# Reading a nanobody's interface with a SiaC family protein

The starting design is a 116-residue nanobody that sits against a largely helical face of its target, a SiaC family regulatory phosphoprotein domain-containing protein from Pseudomonadota.

Target sequence: MLLNIAATDRTPEIILSSQPAKLSIKGESYPEDVSAFYGQVIQAVNSLVESPAGELTVEIQLIYINSSSIKAIFRIFEGFDEYRKKGQNVSIQWLADEDDDIMQELGEDFIDRFPNLTIKTLST

Starting nanobody: QLQLVESGGGLVQAGGSLRLSCTASGSTFSMGWFRQGPGKEREFVAVIILIVGFIYYVDSVKGRFTISRDNAKNTLYLQMNSLKSEDTAVYYCAAEDDDELGFSYWGKGTRVTVSS

Modelled complex:
Amino acid sequence: MLLNIAATDRTPEIILSSQPAKLSIKGESYPEDVSAFYGQVIQAVNSLVESPAGELTVEIQLIYINSSSIKAIFRIFEGFDEYRKKGQNVSIQWLADEDDDIMQELGEDFIDRFPNLTIKTLST
Amino acid sequence: QLQLVESGGGLVQAGGSLRLSCTASGSTFSMGWFRQGPGKEREFVAVIILIVGFIYYVDSVKGRFTISRDNAKNTLYLQMNSLKSEDTAVYYCAAEDDDELGFSYWGKGTRVTVSS
């Protein structure tokens, strides 16, 4: 287990493992200190990239996200792209409420920005 | 070091309109507007994520405020329509650069006063 962060009112649950390689980000994201919260997540993803552990499966289910957290998620997705370049498959599910147009649009923006990653948007 | 210069604040009657501008001295990952009303904490208003054009507004201004950008001039705009007294605040331009997480760059602010 590389990371196991419980959700708070302002921060999502983060679960990252290497055996199997799996990342889950779920909840609301508007931390008071985005670097303190997401710095550890980005570091853990980078550690996984340096020691690949097979196919990486990712689940993103965000109810609310602020701009600084969006930038952190972009950095994390850059890590997924590096993992793919190491010859590993990456499979990403972006889960958004069917009524949450903003989160659905954001998922499509990630698809457009990372055309080499397999990202599937799913309504919940 | 990235600098942000706001303009366009002023006194306006309720129901009126005002347009704020913010010019950045260099490249940014995102640019946005925050505001601080009397006795209140600074709150998010609107943001644009430049590489994808993603735009997000706080619910209280949705439909009344429009964020836009002139990429050639590195200038962010906030068109504020149907202004209400609760929109009275100092409006701050803010930006994230490409390197650091979080809004690290802030303008000095421009005051908007909406009279009833």

Numbering runs sequentially along each chain, with no antibody scheme. The nanobody's Phe29, Ile51 and Val52 gather around target Phe74, while its Phe54 lies against target Ile70, Ile102 and Leu106. Its CDR3 loop, including residues 96 to 103, meets target Ser67, Ser68, Lys71 and Arg75.

Every structure and binding effect here comes from computational prediction, not measurement. Each candidate mutates the template, meaning the best nanobody so far, and is compared with it.

## Around target Lys71 and Phe74

Q: What does glycine in place of Glu100 do?

A: It is predicted to be deleterious. Glu100 makes a backbone hydrogen bond to target Lys71, and the candidate has no reliable bound arrangement. Glycine keeps its backbone atoms, so extra loop flexibility may be the problem.

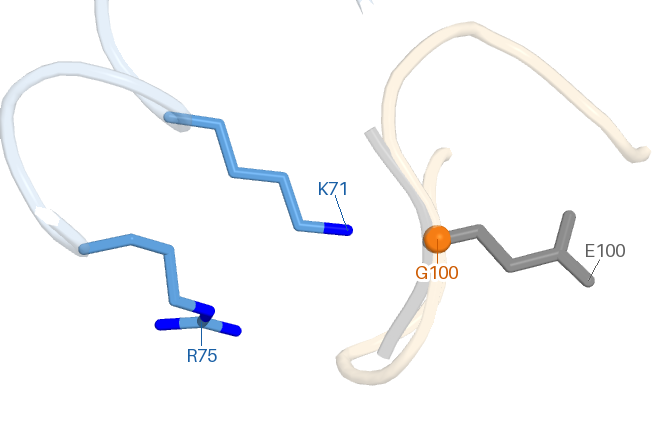
Glycine in place of Glu100 near target Lys71 and Arg75, with the old residue gray, the new one orange and the target's residues blue. Throughout, dashed lines are the polar contacts of just the one model drawn; the text counts only contacts that most of the models share.

Q: How about leucine in place of Ile49, with threonine in place of Gly102?

A: Predicted affinity decreases sharply. Ile49 only grazes target Ser67 and Ile70, as Gly102 does target Val34 and Ser68. Such light contacts do not explain why the candidate cannot be placed with confidence.

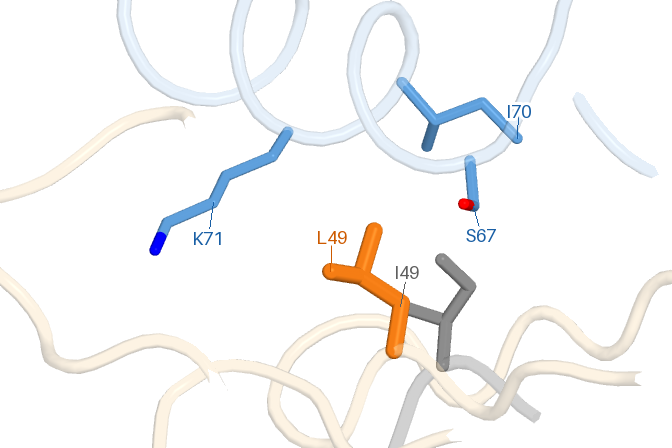
Leucine in place of Ile49, beside target Ser67, Ile70 and Lys71.

Q: What follows from tyrosine in place of Ile51 and leucine in place of Asp98?

A: The candidate is predicted to bind better and becomes the template. Ile51 rests against target Phe74 and Arg113; tyrosine keeps the former contact and makes a backbone hydrogen bond with the latter. Leu98 retains the backbone bond to target Arg75. Elsewhere, Ile49 gains target Ser67 and Val52 gains target Phe110, while Phe54 loses target Asp109. Neither mutation can be credited alone.

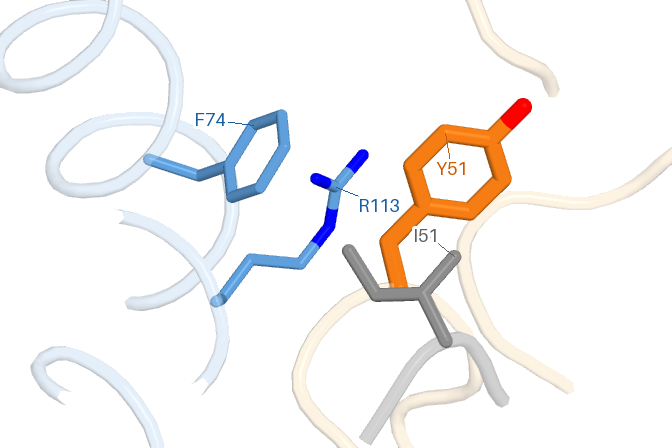
Tyrosine in place of Ile51, with target Phe74 and Arg113.

## The hydrophobic patch and its rim

Q: How does asparagine in place of Phe54 fare?

A: It is predicted to be strongly deleterious. The phenylalanine ring covers target Ile70, Ile102, Glu105 and Leu106, and without it no dependable complex emerges. A small polar amide probably suits this mostly greasy surface poorly.

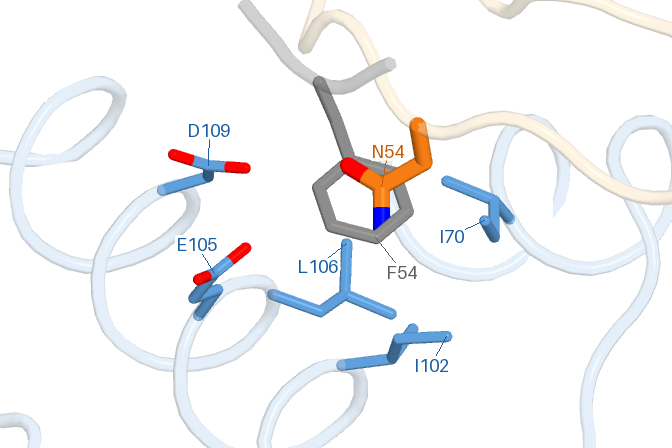
Asparagine in place of Phe54, facing target Ile70, Ile102 and Leu106.

Q: And threonine in place of Ser30?

A: Predicted affinity decreases. Serine brushes target Ser67, whereas threonine has no lasting contact. Leu101 gains a backbone hydrogen bond to target Ser35, but Glu96 loses its hydrogen bond to target Ser67, so the cost may be indirect.

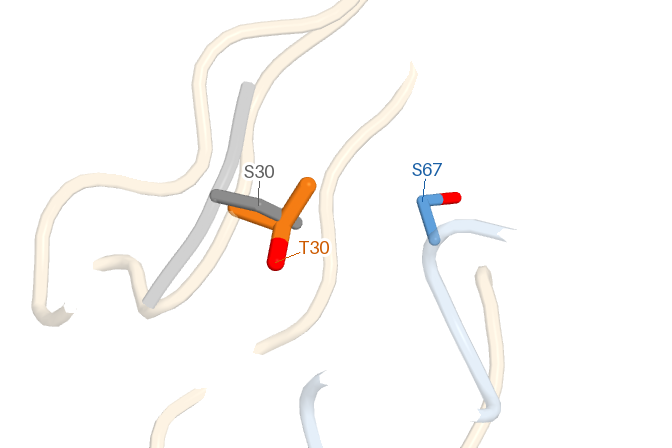
Threonine in place of Ser30, near target Ser67.

Q: What happens with serine in place of Phe29 and glycine in place of Ser30?

A: This candidate is predicted to bind far worse. Phe29 leans on target Lys71 and Phe74, while Ser30 hardly reaches the target. Losing the ring and loosening the backbone could both contribute to the uncertain placement.

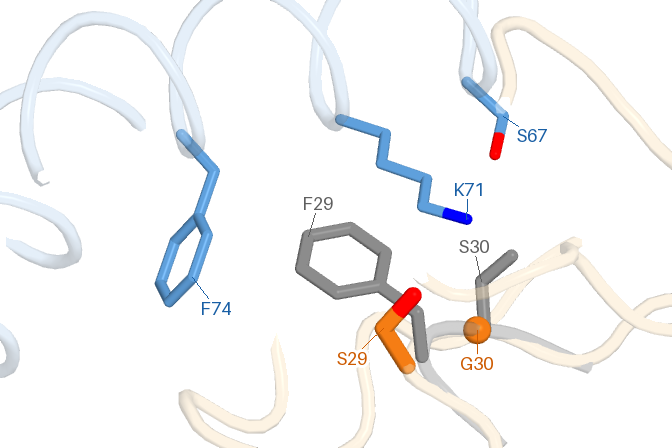
Serine in place of Phe29 and glycine in place of Ser30, overlaid on the template's pose by target Ser67, Lys71 and Phe74.

## The target's serine pair and nearby nonpolar surfaces

Q: What about leucine in place of Val52, plus arginine in place of Glu96?

A: Predicted affinity falls steeply. Val52 touches target Phe74, Asp109 and Phe110, while Glu96 hydrogen-bonds to target Ser67 and Ser68 and lies against Lys71. No clear binding mode remains. Arginine might be repelled by that lysine, though this pair cannot isolate the cause.

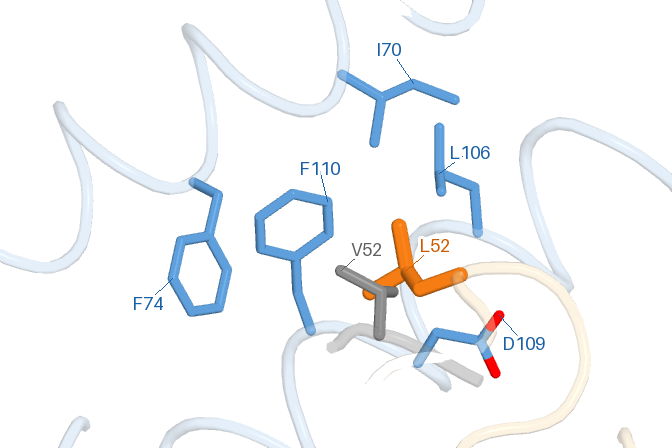
Leucine in place of Val52, among target Phe74, Asp109 and Phe110.

Q: How do leucine in place of Glu96 and methionine in place of Leu101 perform?

A: Together they are predicted to be highly deleterious. Leucine cannot reproduce Glu96's side-chain hydrogen bonds, and methionine may fit differently where Leu101 meets target Val34, Lys71 and Ala72. With no trustworthy complex, both explanations remain inferences.

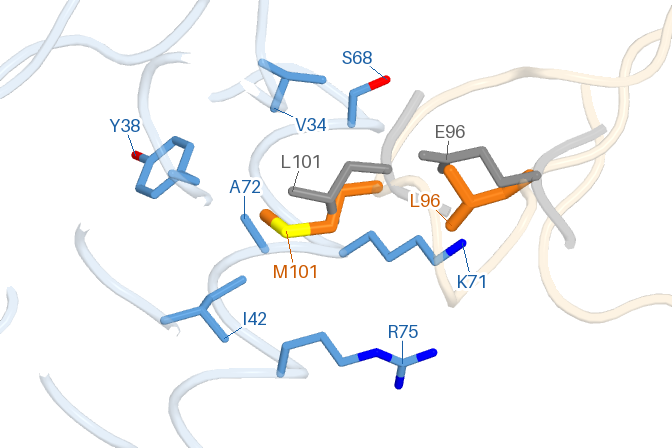
Leucine in place of Glu96 and methionine in place of Leu101, overlaid on the template's pose by target Val34, Ser68, Lys71 and Ala72.

Q: What comes of methionine in place of Phe54 and tyrosine in place of Phe103?

A: Binding is predicted to be much worse. The template sets Phe54 on the hydrophobic patch and Phe103 against target Ser67; the candidate finds no convincing position. Methionine is nonpolar but may be a poor substitute for a flat ring.

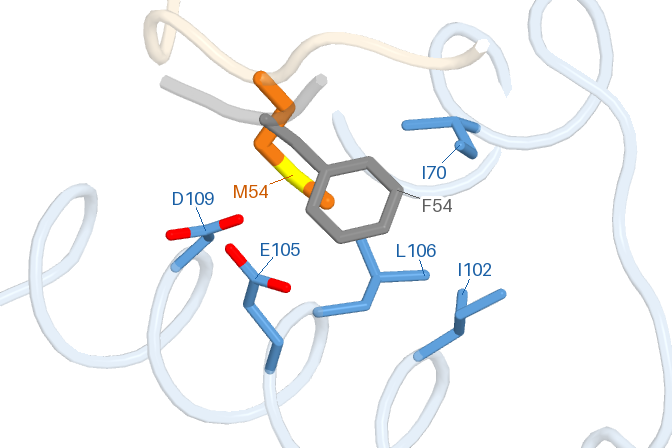
Methionine in place of Phe54, by target Ile70, Ile102 and Leu106.

Q: And tryptophan in place of Phe54, alongside glycine in place of Asp97?

A: Predicted affinity decreases greatly. Asp97 forms a salt bridge and a backbone hydrogen bond with target Lys71. Glycine removes the charge, and tryptophan may crowd the hydrophobic patch, but the candidate's geometry is too uncertain to tell.

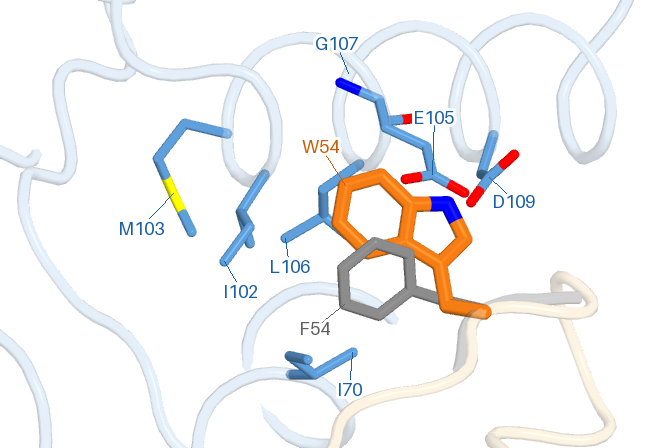
Tryptophan in place of Phe54, overlaid on the template's pose by target Ile70, Ile102 and Leu106.

## The CDR3 loop and the aromatic contacts

Q: What is the effect of glutamate in place of Leu98 with tyrosine in place of Phe103?

A: The pair is predicted to be beneficial, and both mutations enter the template. Glu98 keeps the backbone bond to target Arg75, whose charge may favor an acidic neighbor. Tyr103 gives up phenylalanine's steady contact with target Ser67.

Phe29, Phe54 and Glu96 gain packing against target Ile70, Asp109 and Ser67, respectively. Meanwhile, Glu96 loses a hydrogen bond to target Ser68 and its contact with target Lys71, and Asp97 loses its salt bridge. These mixed changes offer no simple explanation, though the result suggests methionine was the liability in the earlier Tyr103 candidate.

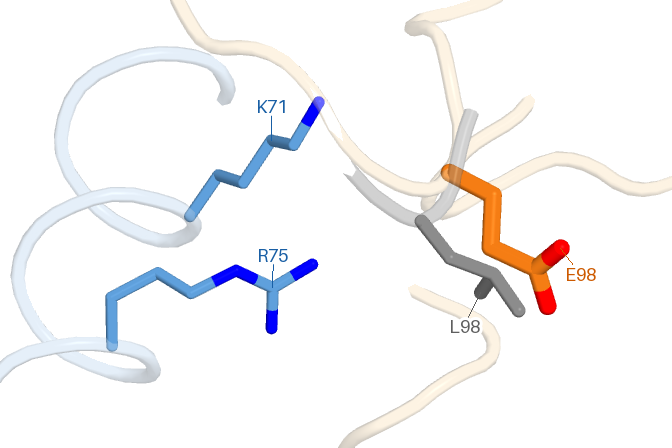
Glutamate in place of Leu98, near target Lys71 and Arg75.

Q: Where do methionine in place of Phe29 and asparagine in place of Tyr51 lead?

A: The candidate is predicted to bind far worse. Both original rings press against target Phe74, and Phe29 also reaches target Ile70 and Lys71. Thinning this aromatic cluster plausibly explains why no reliable pose survives.

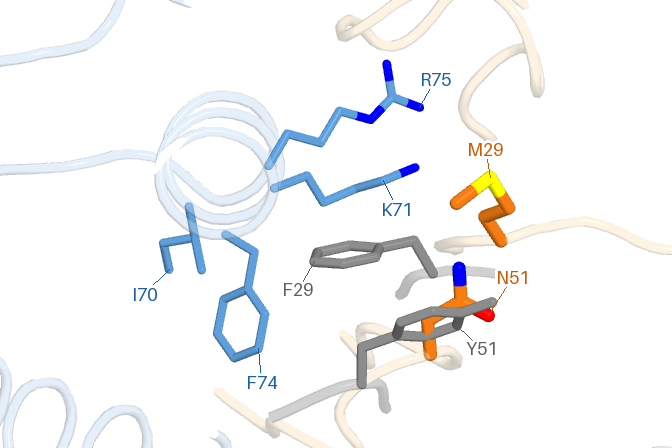
Methionine in place of Phe29 and asparagine in place of Tyr51, around target Ile70, Lys71 and Phe74.

Q: What about aspartate in place of Glu96 and tyrosine in place of Glu100?

A: A large decrease in affinity is predicted. Glu96 lies against both target serines and hydrogen-bonds to the backbone of Ser68, while Glu100 has its backbone bond to target Lys71. The new contacts are unresolved, but aspartate may fall short, or tyrosine may disturb the loop.

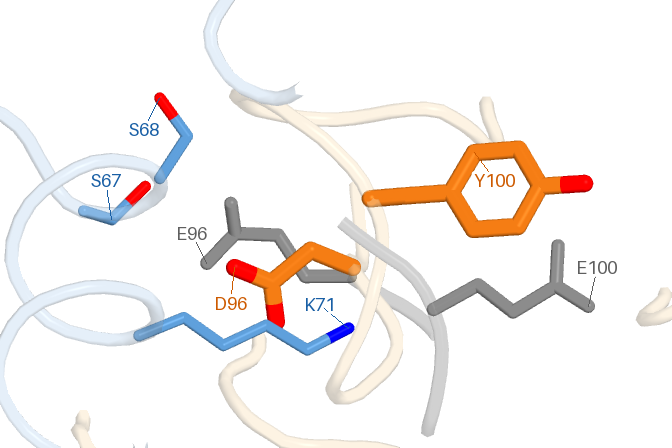
Aspartate in place of Glu96 and tyrosine in place of Glu100, overlaid on the template's pose by target Ser67, Ser68 and Lys71.

Q: How does the nanobody take asparagine in place of Ser30 and proline in place of Phe54?

A: These mutations are predicted to be severely deleterious. Ser30 has no stable target contact to lose, whereas Phe54 spans the hydrophobic patch. Proline removes the aromatic ring and constrains the backbone, possibly explaining the lack of a well-defined complex.

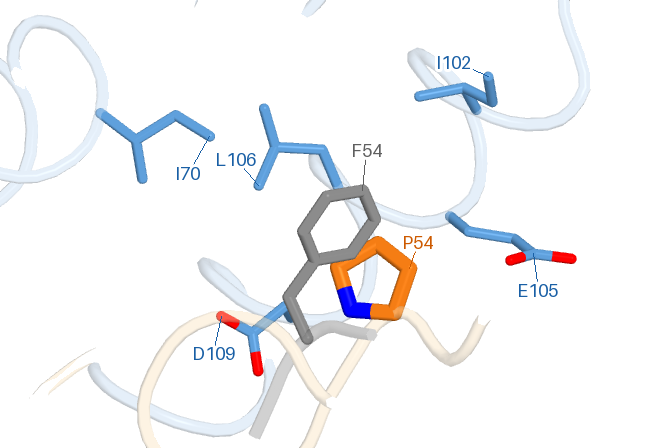
Proline in place of Phe54, opposite target Ile70, Ile102 and Leu106.

Q: What does asparagine in place of Phe29 do alone?

A: Predicted affinity drops sharply. Without the ring against target Ile70, Lys71 and Phe74, the nanobody has no dependable placement. This single mutation isolates position 29, which appears to need a large nonpolar surface.

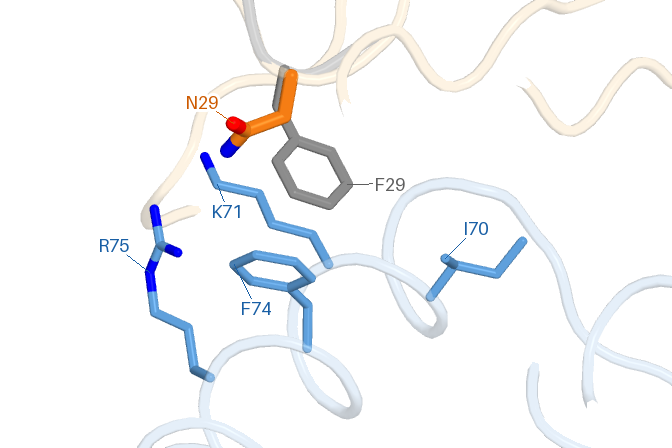
Asparagine in place of Phe29, overlaid on the template's pose by target Ile70, Lys71 and Phe74.

Q: And valine in place of Tyr56, with asparagine in place of Glu96?

A: Much worse binding is predicted. Tyr56 reaches target Ile102, and Glu96 reaches the target's serine pair. Both replacements are shorter and may not span those gaps, although no credible pose is available to check.

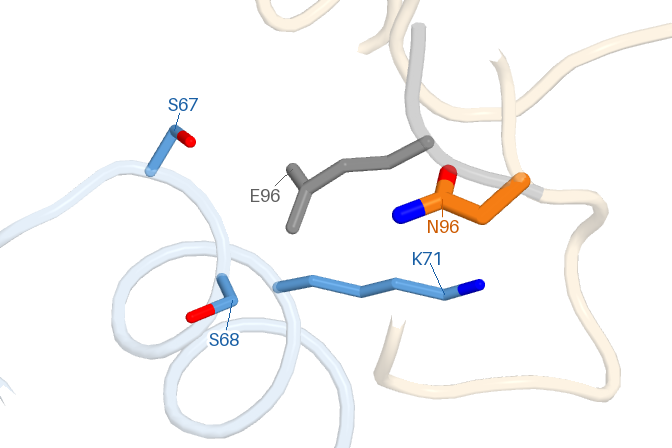
Asparagine in place of Glu96, beside target Ser67, Ser68 and Lys71.

## Toward target Arg113 and Arg75

Q: What happens with leucine in place of Val52 by itself?

A: Predicted affinity increases, making this candidate the template. Valine here touches target Phe74 and Phe110; the longer leucine keeps both and adds target Asp109 and Arg113, probably filling the space more fully. Asp97 also regains its salt bridge to target Lys71. This points to Arg96 as the problem in the earlier pairing, although the template has since changed.

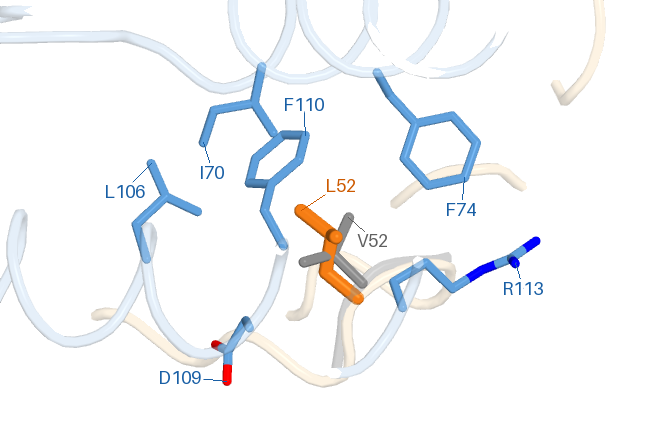
Leucine in place of Val52, with target Phe74, Asp109, Phe110 and Arg113.

Q: How about lysine in place of both Asp99 and Gly102?

A: The pair is predicted to be roughly neutral, so the template stays. Asp99 skims target Lys71 and Arg75, and Lys99 skims only the latter. Position 102 trades a faint contact with target Val34 for one with Ser35. The salt bridge to target Lys71 passes from Asp97 to Glu96, perhaps an even exchange.

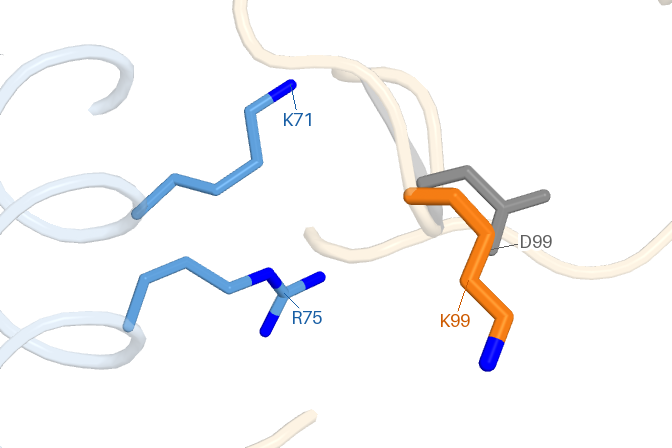
Lysine in place of Asp99, near target Lys71 and Arg75.

## The whole interface

The best-ranked design in the series is: QLQLVESGGGLVQAGGSLRLSCTASGSTFSMGWFRQGPGKEREFVAVIILYLGFIYYVDSVKGRFTISRDNAKNTLYLQMNSLKSEDTAVYYCAAEDEDELGYSYWGKGTRVTVSS

It carries tyrosine in place of Ile51, leucine in place of Val52, glutamate in place of Asp98 and tyrosine in place of Phe103. It is predicted to bind far better than the start, with a confidently modelled interface.

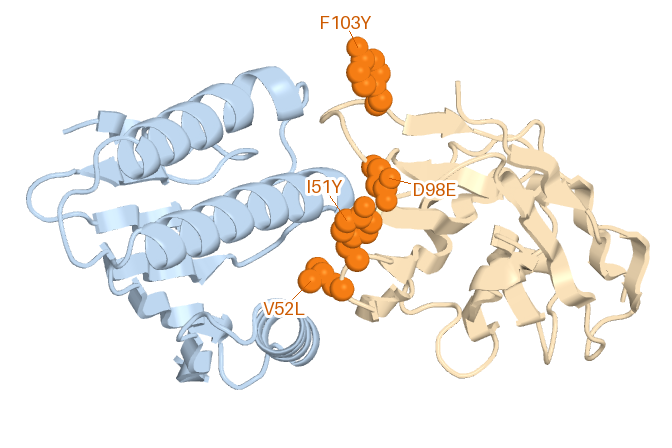
The final complex, with the target pale blue, the nanobody pale orange and side chains that differ from the start as orange spheres.

Against this target, the predictions favor a binder that covers the nonpolar surface closely. That means phenylalanine at 29 and leucine at 52 around target Phe74, accompanied by Tyr51, and phenylalanine at 54 across target Ile70, Ile102 and Leu106, with Tyr56 alongside.

In CDR3, they favor keeping Glu96 by the target's serines, Asp97 and Glu100 by target Lys71, and Leu101 against target Ile42 and Ala72, though most of that evidence comes from paired mutations. Position 98 keeps its backbone bond to target Arg75 with every side chain tried, and positions 99 and 102 together tolerate lysine.

The predictions argue against small polar residues at 29 or 54, threonine at 30 and glycine at 100. Every candidate that replaces Phe29, Phe54 or Glu96 is predicted to bind far worse, even when the replacement is chemically similar.